# Binding a TetR-family regulator with a helical minibinder

The target is a TetR-family transcriptional regulator from Desulfuromonadaceae: MVQVLKDHVKQQISKVAEQLFARVGYQKATMGMIAEEAGVATGTIYKYYTNKQALFESIITEAFVAEFKQLTHKRVASLIDPSRAKESVSIDSGAAGQLLRFWIDNRLKVIILLARAEGSRYASFEHDYIQAMTQQALVHLPLTHPNFNDSKIFRFVFNARLVDTVKGIVSILETFDQKQDIRDAFALGWTYHFAGISAVIANCSQGGKQ

The starting binder has 65 residues: SSPLAQKIAAALNALKKTLRKMAFVLFGKYLEAGMGSPKGKEIMAMLEEIKAITKRANEELAKLQ

The site is mostly helical, comprising the target's stretch around H73 and a longer one from D128 to P146. The binder's first helix lies against both, a loop reaches the target's D128 and A132, and the second helix covers V139, P142 and L143.

All structures and outcomes here come from computation, not measurement. Each variant is compared with the parent, the best design so far. Changed residues belong to the binder, and the partners they contact belong to the target.

## 1. F24T and L31P

These first-helix changes bring a large predicted loss. In the parent, F24 rests on H73 and A77, and L31 also touches H73. The variant cannot be placed reliably on the target. Threonine offers less surface and proline disrupts helices, so either could be responsible.

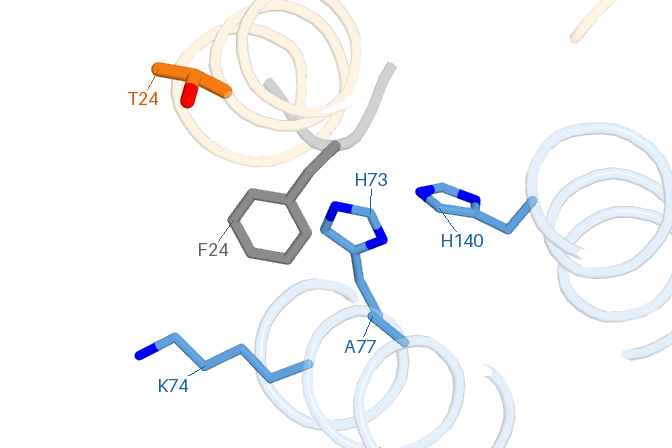
F24T is overlaid on the parent's pose near H73 and A77, with the old side chain gray, the new one orange and target residues blue. Each close-up shows one of several predicted models, with close polar atoms joined by dashes; the text counts only contacts that most of the models share.

## 2. F27R and E32W

This pair, also in the first helix, is predicted to destabilize the complex severely. F27 lies against H73, A132, Q135 and Q136, while E32 has no consistent partner. No dependable binding position emerges. Burying arginine's charge may be costly, but its effect cannot be separated from tryptophan's.

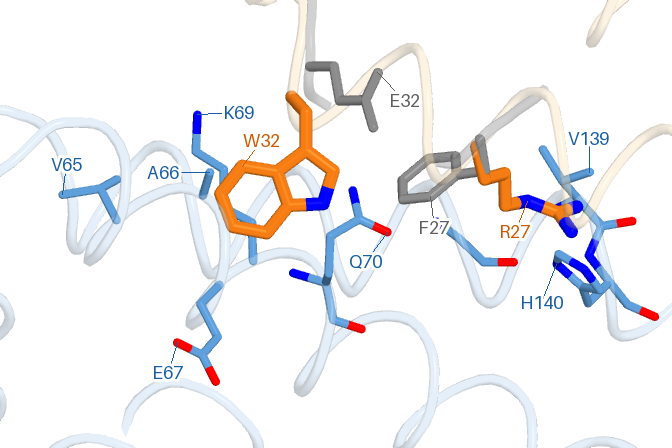
F27R and E32W are overlaid on the parent's pose near K69, Q70, Q136 and H140.

## 3. T54D

With T54D in the second helix, predicted binding is stronger, and the variant becomes the parent. Threonine touches P142 and L143, whereas aspartate keeps only L143. Elsewhere, F24's backbone gains a hydrogen bond to H140, and F27 trades A132 for V139 and H140. K16 leaves L143, and R20 loses its salt bridge to D81. The benefit may come from this resettling of the binder, since aspartate itself adds no contact.

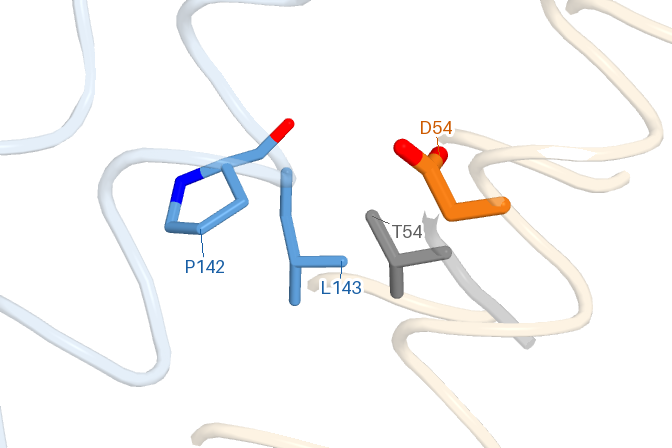
T54D is shown with the target's P142 and L143.

## 4. N58D

N58D, further along the second helix, gives a predicted loss. Both side chains lie against P146, so the contacts offer no explanation. A second negative charge one turn from D54 may be unfavorable.

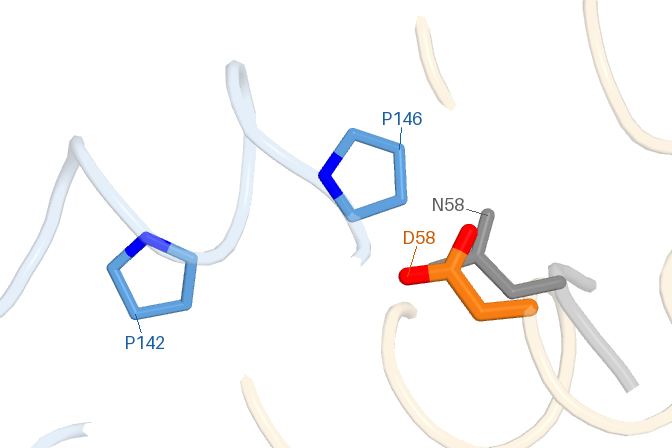
N58D is shown with the target's P142 and P146.

## 5. L31F

Predicted binding is weaker with L31F. Leucine touches H73, but the phenyl ring meets K69 and A132 instead, and the binder's M35 picks up Q131. These new contacts apparently fail to compensate for leaving H73.

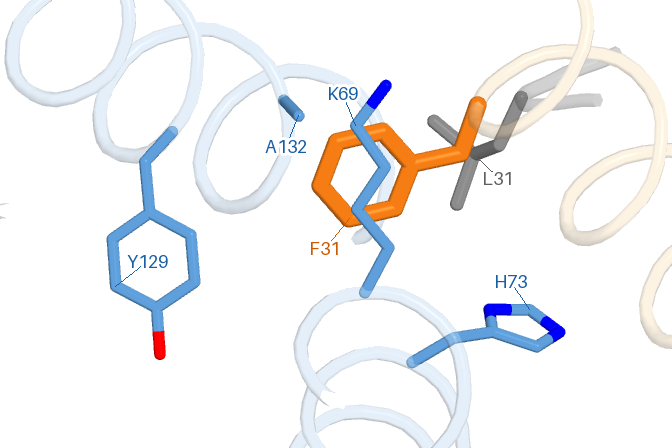
L31F is shown with the target's K69, H73, Y129 and A132.

## 6. F27L

F27L is predicted to destabilize the complex. Leucine retains H73, Q136, V139 and H140 but misses Q135. Although L31 and M35 gain contacts, M44 and K51 both leave V139, and F24's hydrogen bond to H140 disappears. The second helix's looser hold on V139 may account for the result.

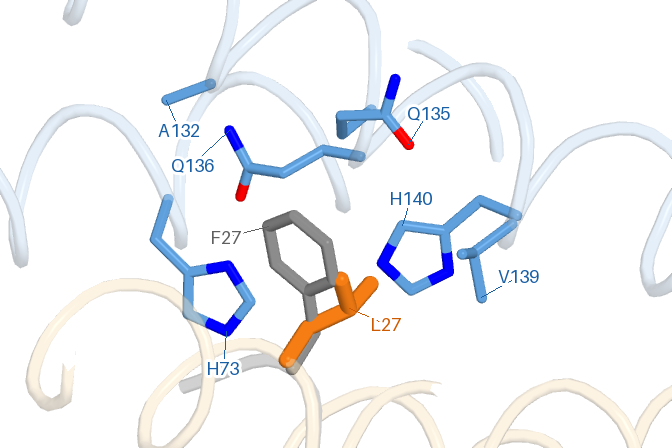
F27L is shown with the target's H73, Q135, Q136, V139 and H140.

## 7. F27Y and D54N

Together, these changes produce a predicted loss. Tyrosine preserves phenylalanine's packing and adds hydrogen bonds to the backbone of A132 and Q136. Asparagine stays on L143 and bonds to the backbone of P142, while M44 reaches Q135. The contacts do not explain the loss, but polar groups give up water to form such bonds, so extra bonds need not help.

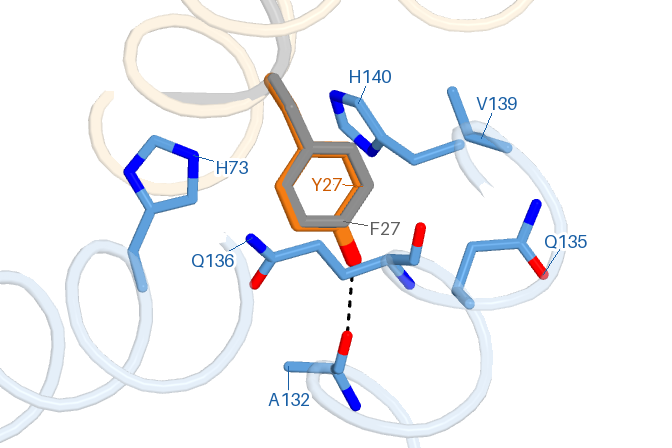
F27Y is shown with the target's H73, A132, Q135 and Q136.

## 8. F24E, F27M and L31W

These first-helix changes are predicted to stabilize the complex, and all three carry forward. Where leucine touches only H73, W31 lies against K69, T72, H73, Y129, A132 and M133. It also hydrogen-bonds to Q136 and, through its backbone, to K69. Tryptophan suits such a site because it combines a broad ring with a hydrogen-bond donor.

E24 gives up phenylalanine's packing and the bond to H140, keeps the backbone bond to H73, and forms a salt bridge with R84. The flexible M27 holds H73, Q136 and V139 but releases Q135 and H140. M35 shifts from A132 to Q131. W31 looks important, although no single change can be credited here.

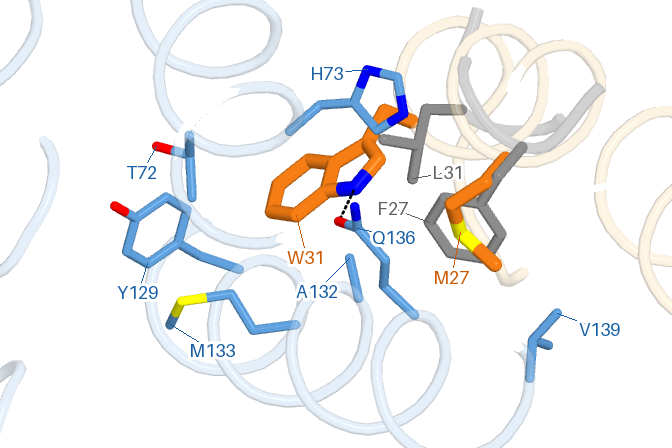
F27M and L31W are shown with the target's T72, H73, Y129, A132, M133, Q136 and V139.

## 9. I50M

I50M, in the second helix, weakens predicted binding. Isoleucine rests on L143, while methionine finds no lasting partner. R20 gains T144, but this seems a poor exchange for the nonpolar contact.

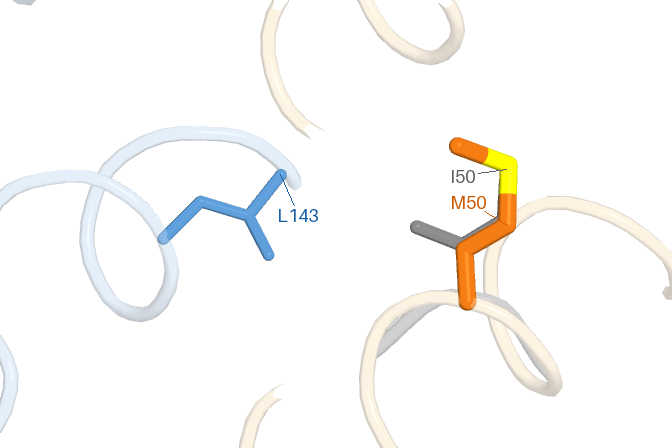
I50M is shown with the target's L143.

## 10. M35H

The loop change M35H leaves predicted binding essentially unchanged, and the parent stays. Histidine keeps methionine's contact with Q131 and adds D128, suggesting that this polar edge tolerates different side chains.

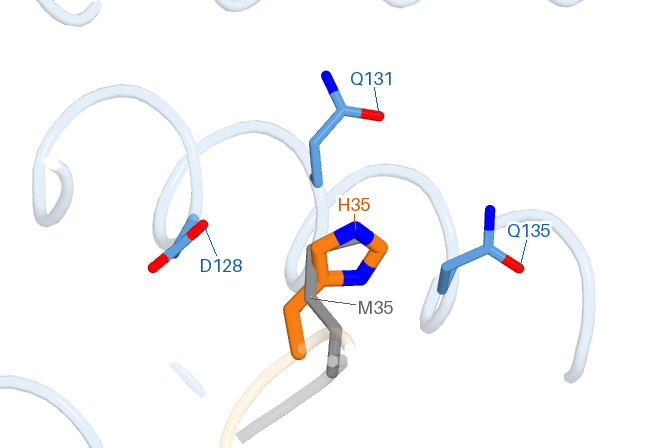
M35H is shown with the target's D128, Q131 and Q135.

## 11. L47I

A large predicted loss follows L47I in the second helix. Both isomers touch V139, but the binder's I50 now loses L143. Isoleucine branches close to the backbone, which may disturb how this helix sits on the target.

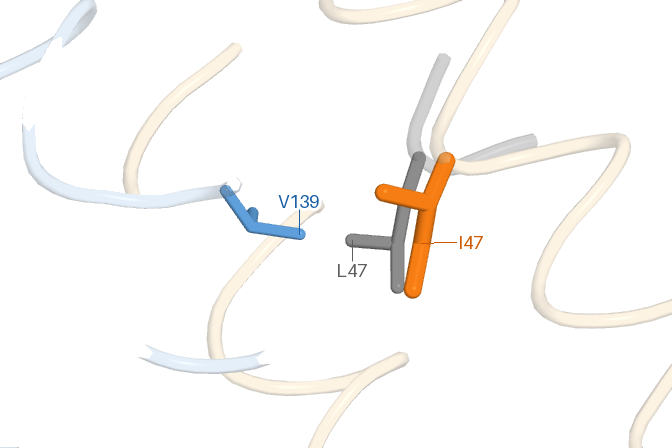
L47I is shown with the target's V139.

## 12. M35P and L47A

This pair yields a predicted gain and makes the new parent. Proline extends the loop's contact from Q131 to D128 and A132, and may stiffen it. Alanine still reaches V139 despite being smaller than leucine, while M27 loses H73. A closer fit is plausible, but the two contributions are not separated.

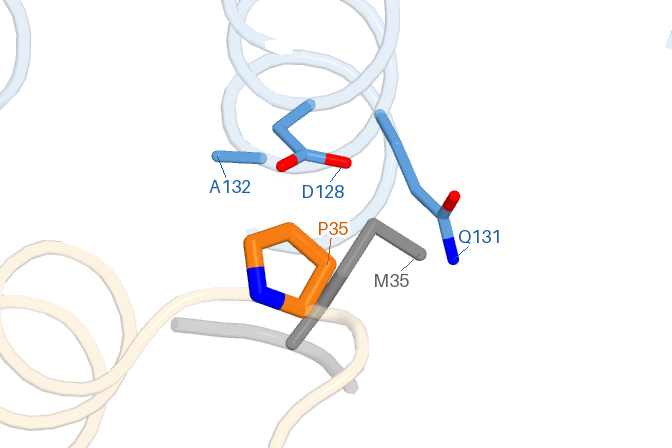
M35P is shown with the target's D128, Q131 and A132.

## 13. I50E

Predicted binding is weaker with I50E. Glutamate only grazes L143, and M27 loses a contact with Q135. A carboxylate is a poor partner for leucine and, like methionine, seems unable to replace isoleucine's packing.

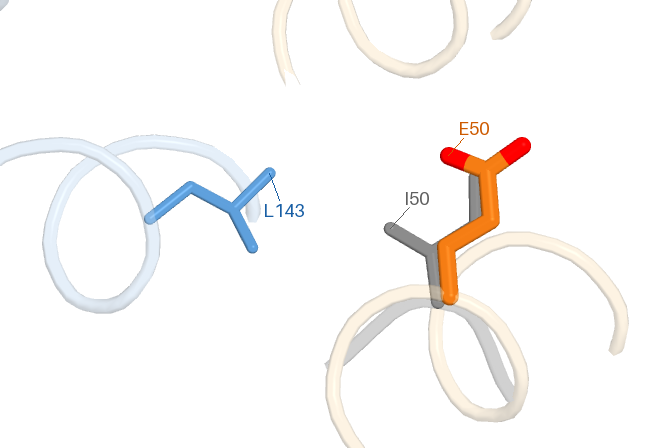
I50E is shown with the target's L143.

## 14. K51E

K51E is predicted to destabilize the complex greatly. Lysine lies on V139 from the second helix, whereas glutamate touches P142 instead. R20 gains a hydrogen bond to L143's backbone, but W31 loses its bond to K69. Lysine's longer hydrocarbon stem may cover V139 better, and the charge reversal may also matter.

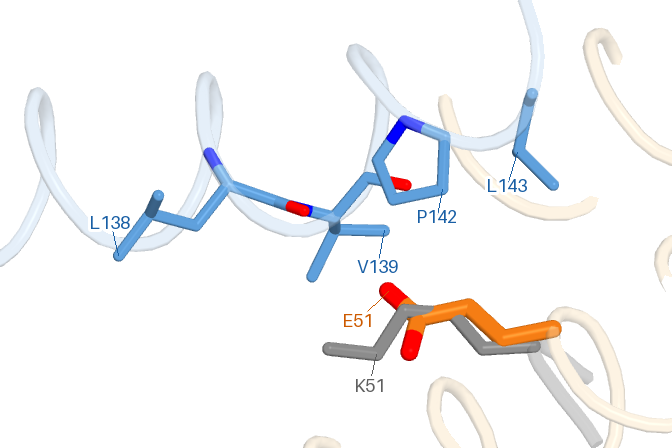
K51E is shown with the target's L138, V139, P142 and L143.

## 15. W31F and E32A

The outcome of this pair is a large predicted loss. Phenylalanine keeps most of tryptophan's neighbors but loses Y129 and the hydrogen bonds to Q136 and K69. Position 32 only brushes K69 in either form. This points to W31F as the likelier cause, though E32A is not tested alone.

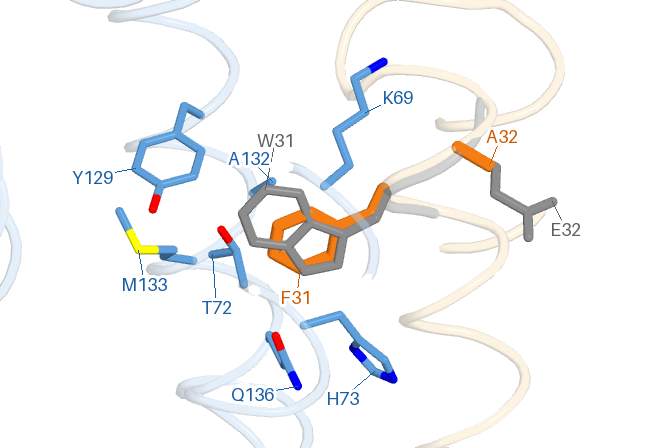
W31F and E32A are shown with the target's K69, H73, Y129 and Q136.

## 16. E24L, W31Q and M44V

With these three changes, predicted binding is much weaker. Leucine cannot form E24's salt bridge with R84, glutamine lacks W31's broad ring, and valine is shorter than M44, which spans Q135 and V139. The model finds no convincing arrangement of the complex, so the cause remains unassigned.

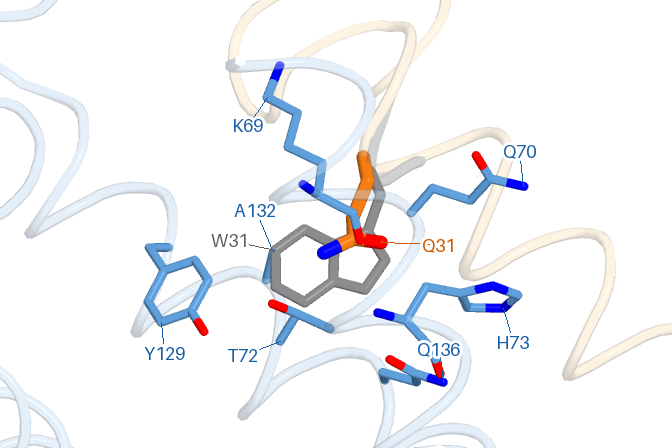
W31Q is overlaid on the parent's pose near K69, H73, Y129 and Q136.

## The resulting design

The best design is variant 12: SSPLAQKIAAALNALKKTLRKMAEVLMGKYWEAGPGSPKGKEIMAMAEEIKAIDKRANEELAKLQ

It carries F24E, F27M, L31W, M35P, L47A and T54D. Its interface is modelled with confidence, and predicted binding is far stronger than at the start.

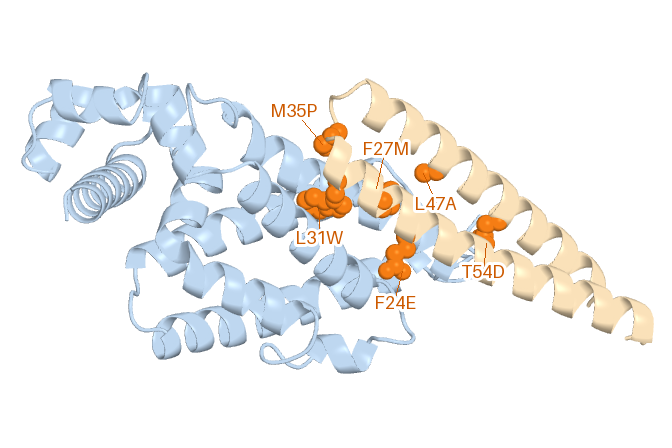
The final complex has the target in pale blue, the binder in pale orange and side chains that differ from the start as orange spheres.

## What this target wants

On the binder's first helix, the predictions favor tryptophan at 31, bridging the target's H73 and A132 regions and hydrogen-bonding to Q136. It is accompanied by a flexible nonpolar residue at 27 and an acidic one at 24, facing R84. In the loop, proline at 35 fits against D128, Q131 and A132.

On the second helix, they favor covering the target's nonpolar V139 and L143, with M44, a small residue at 47, isoleucine at 50 and lysine at 51. Aspartate is preferred to threonine at 54. The choices at 24, 27, 31, 35 and 47 succeed in combinations, so their individual contributions are less certain.

The predictions argue against phenylalanine at 31, leucine at 27, isoleucine at 47, methionine at 50, and acidic residues at 50, 51 or 58. Added contacts or hydrogen bonds alone do not ensure a predicted gain.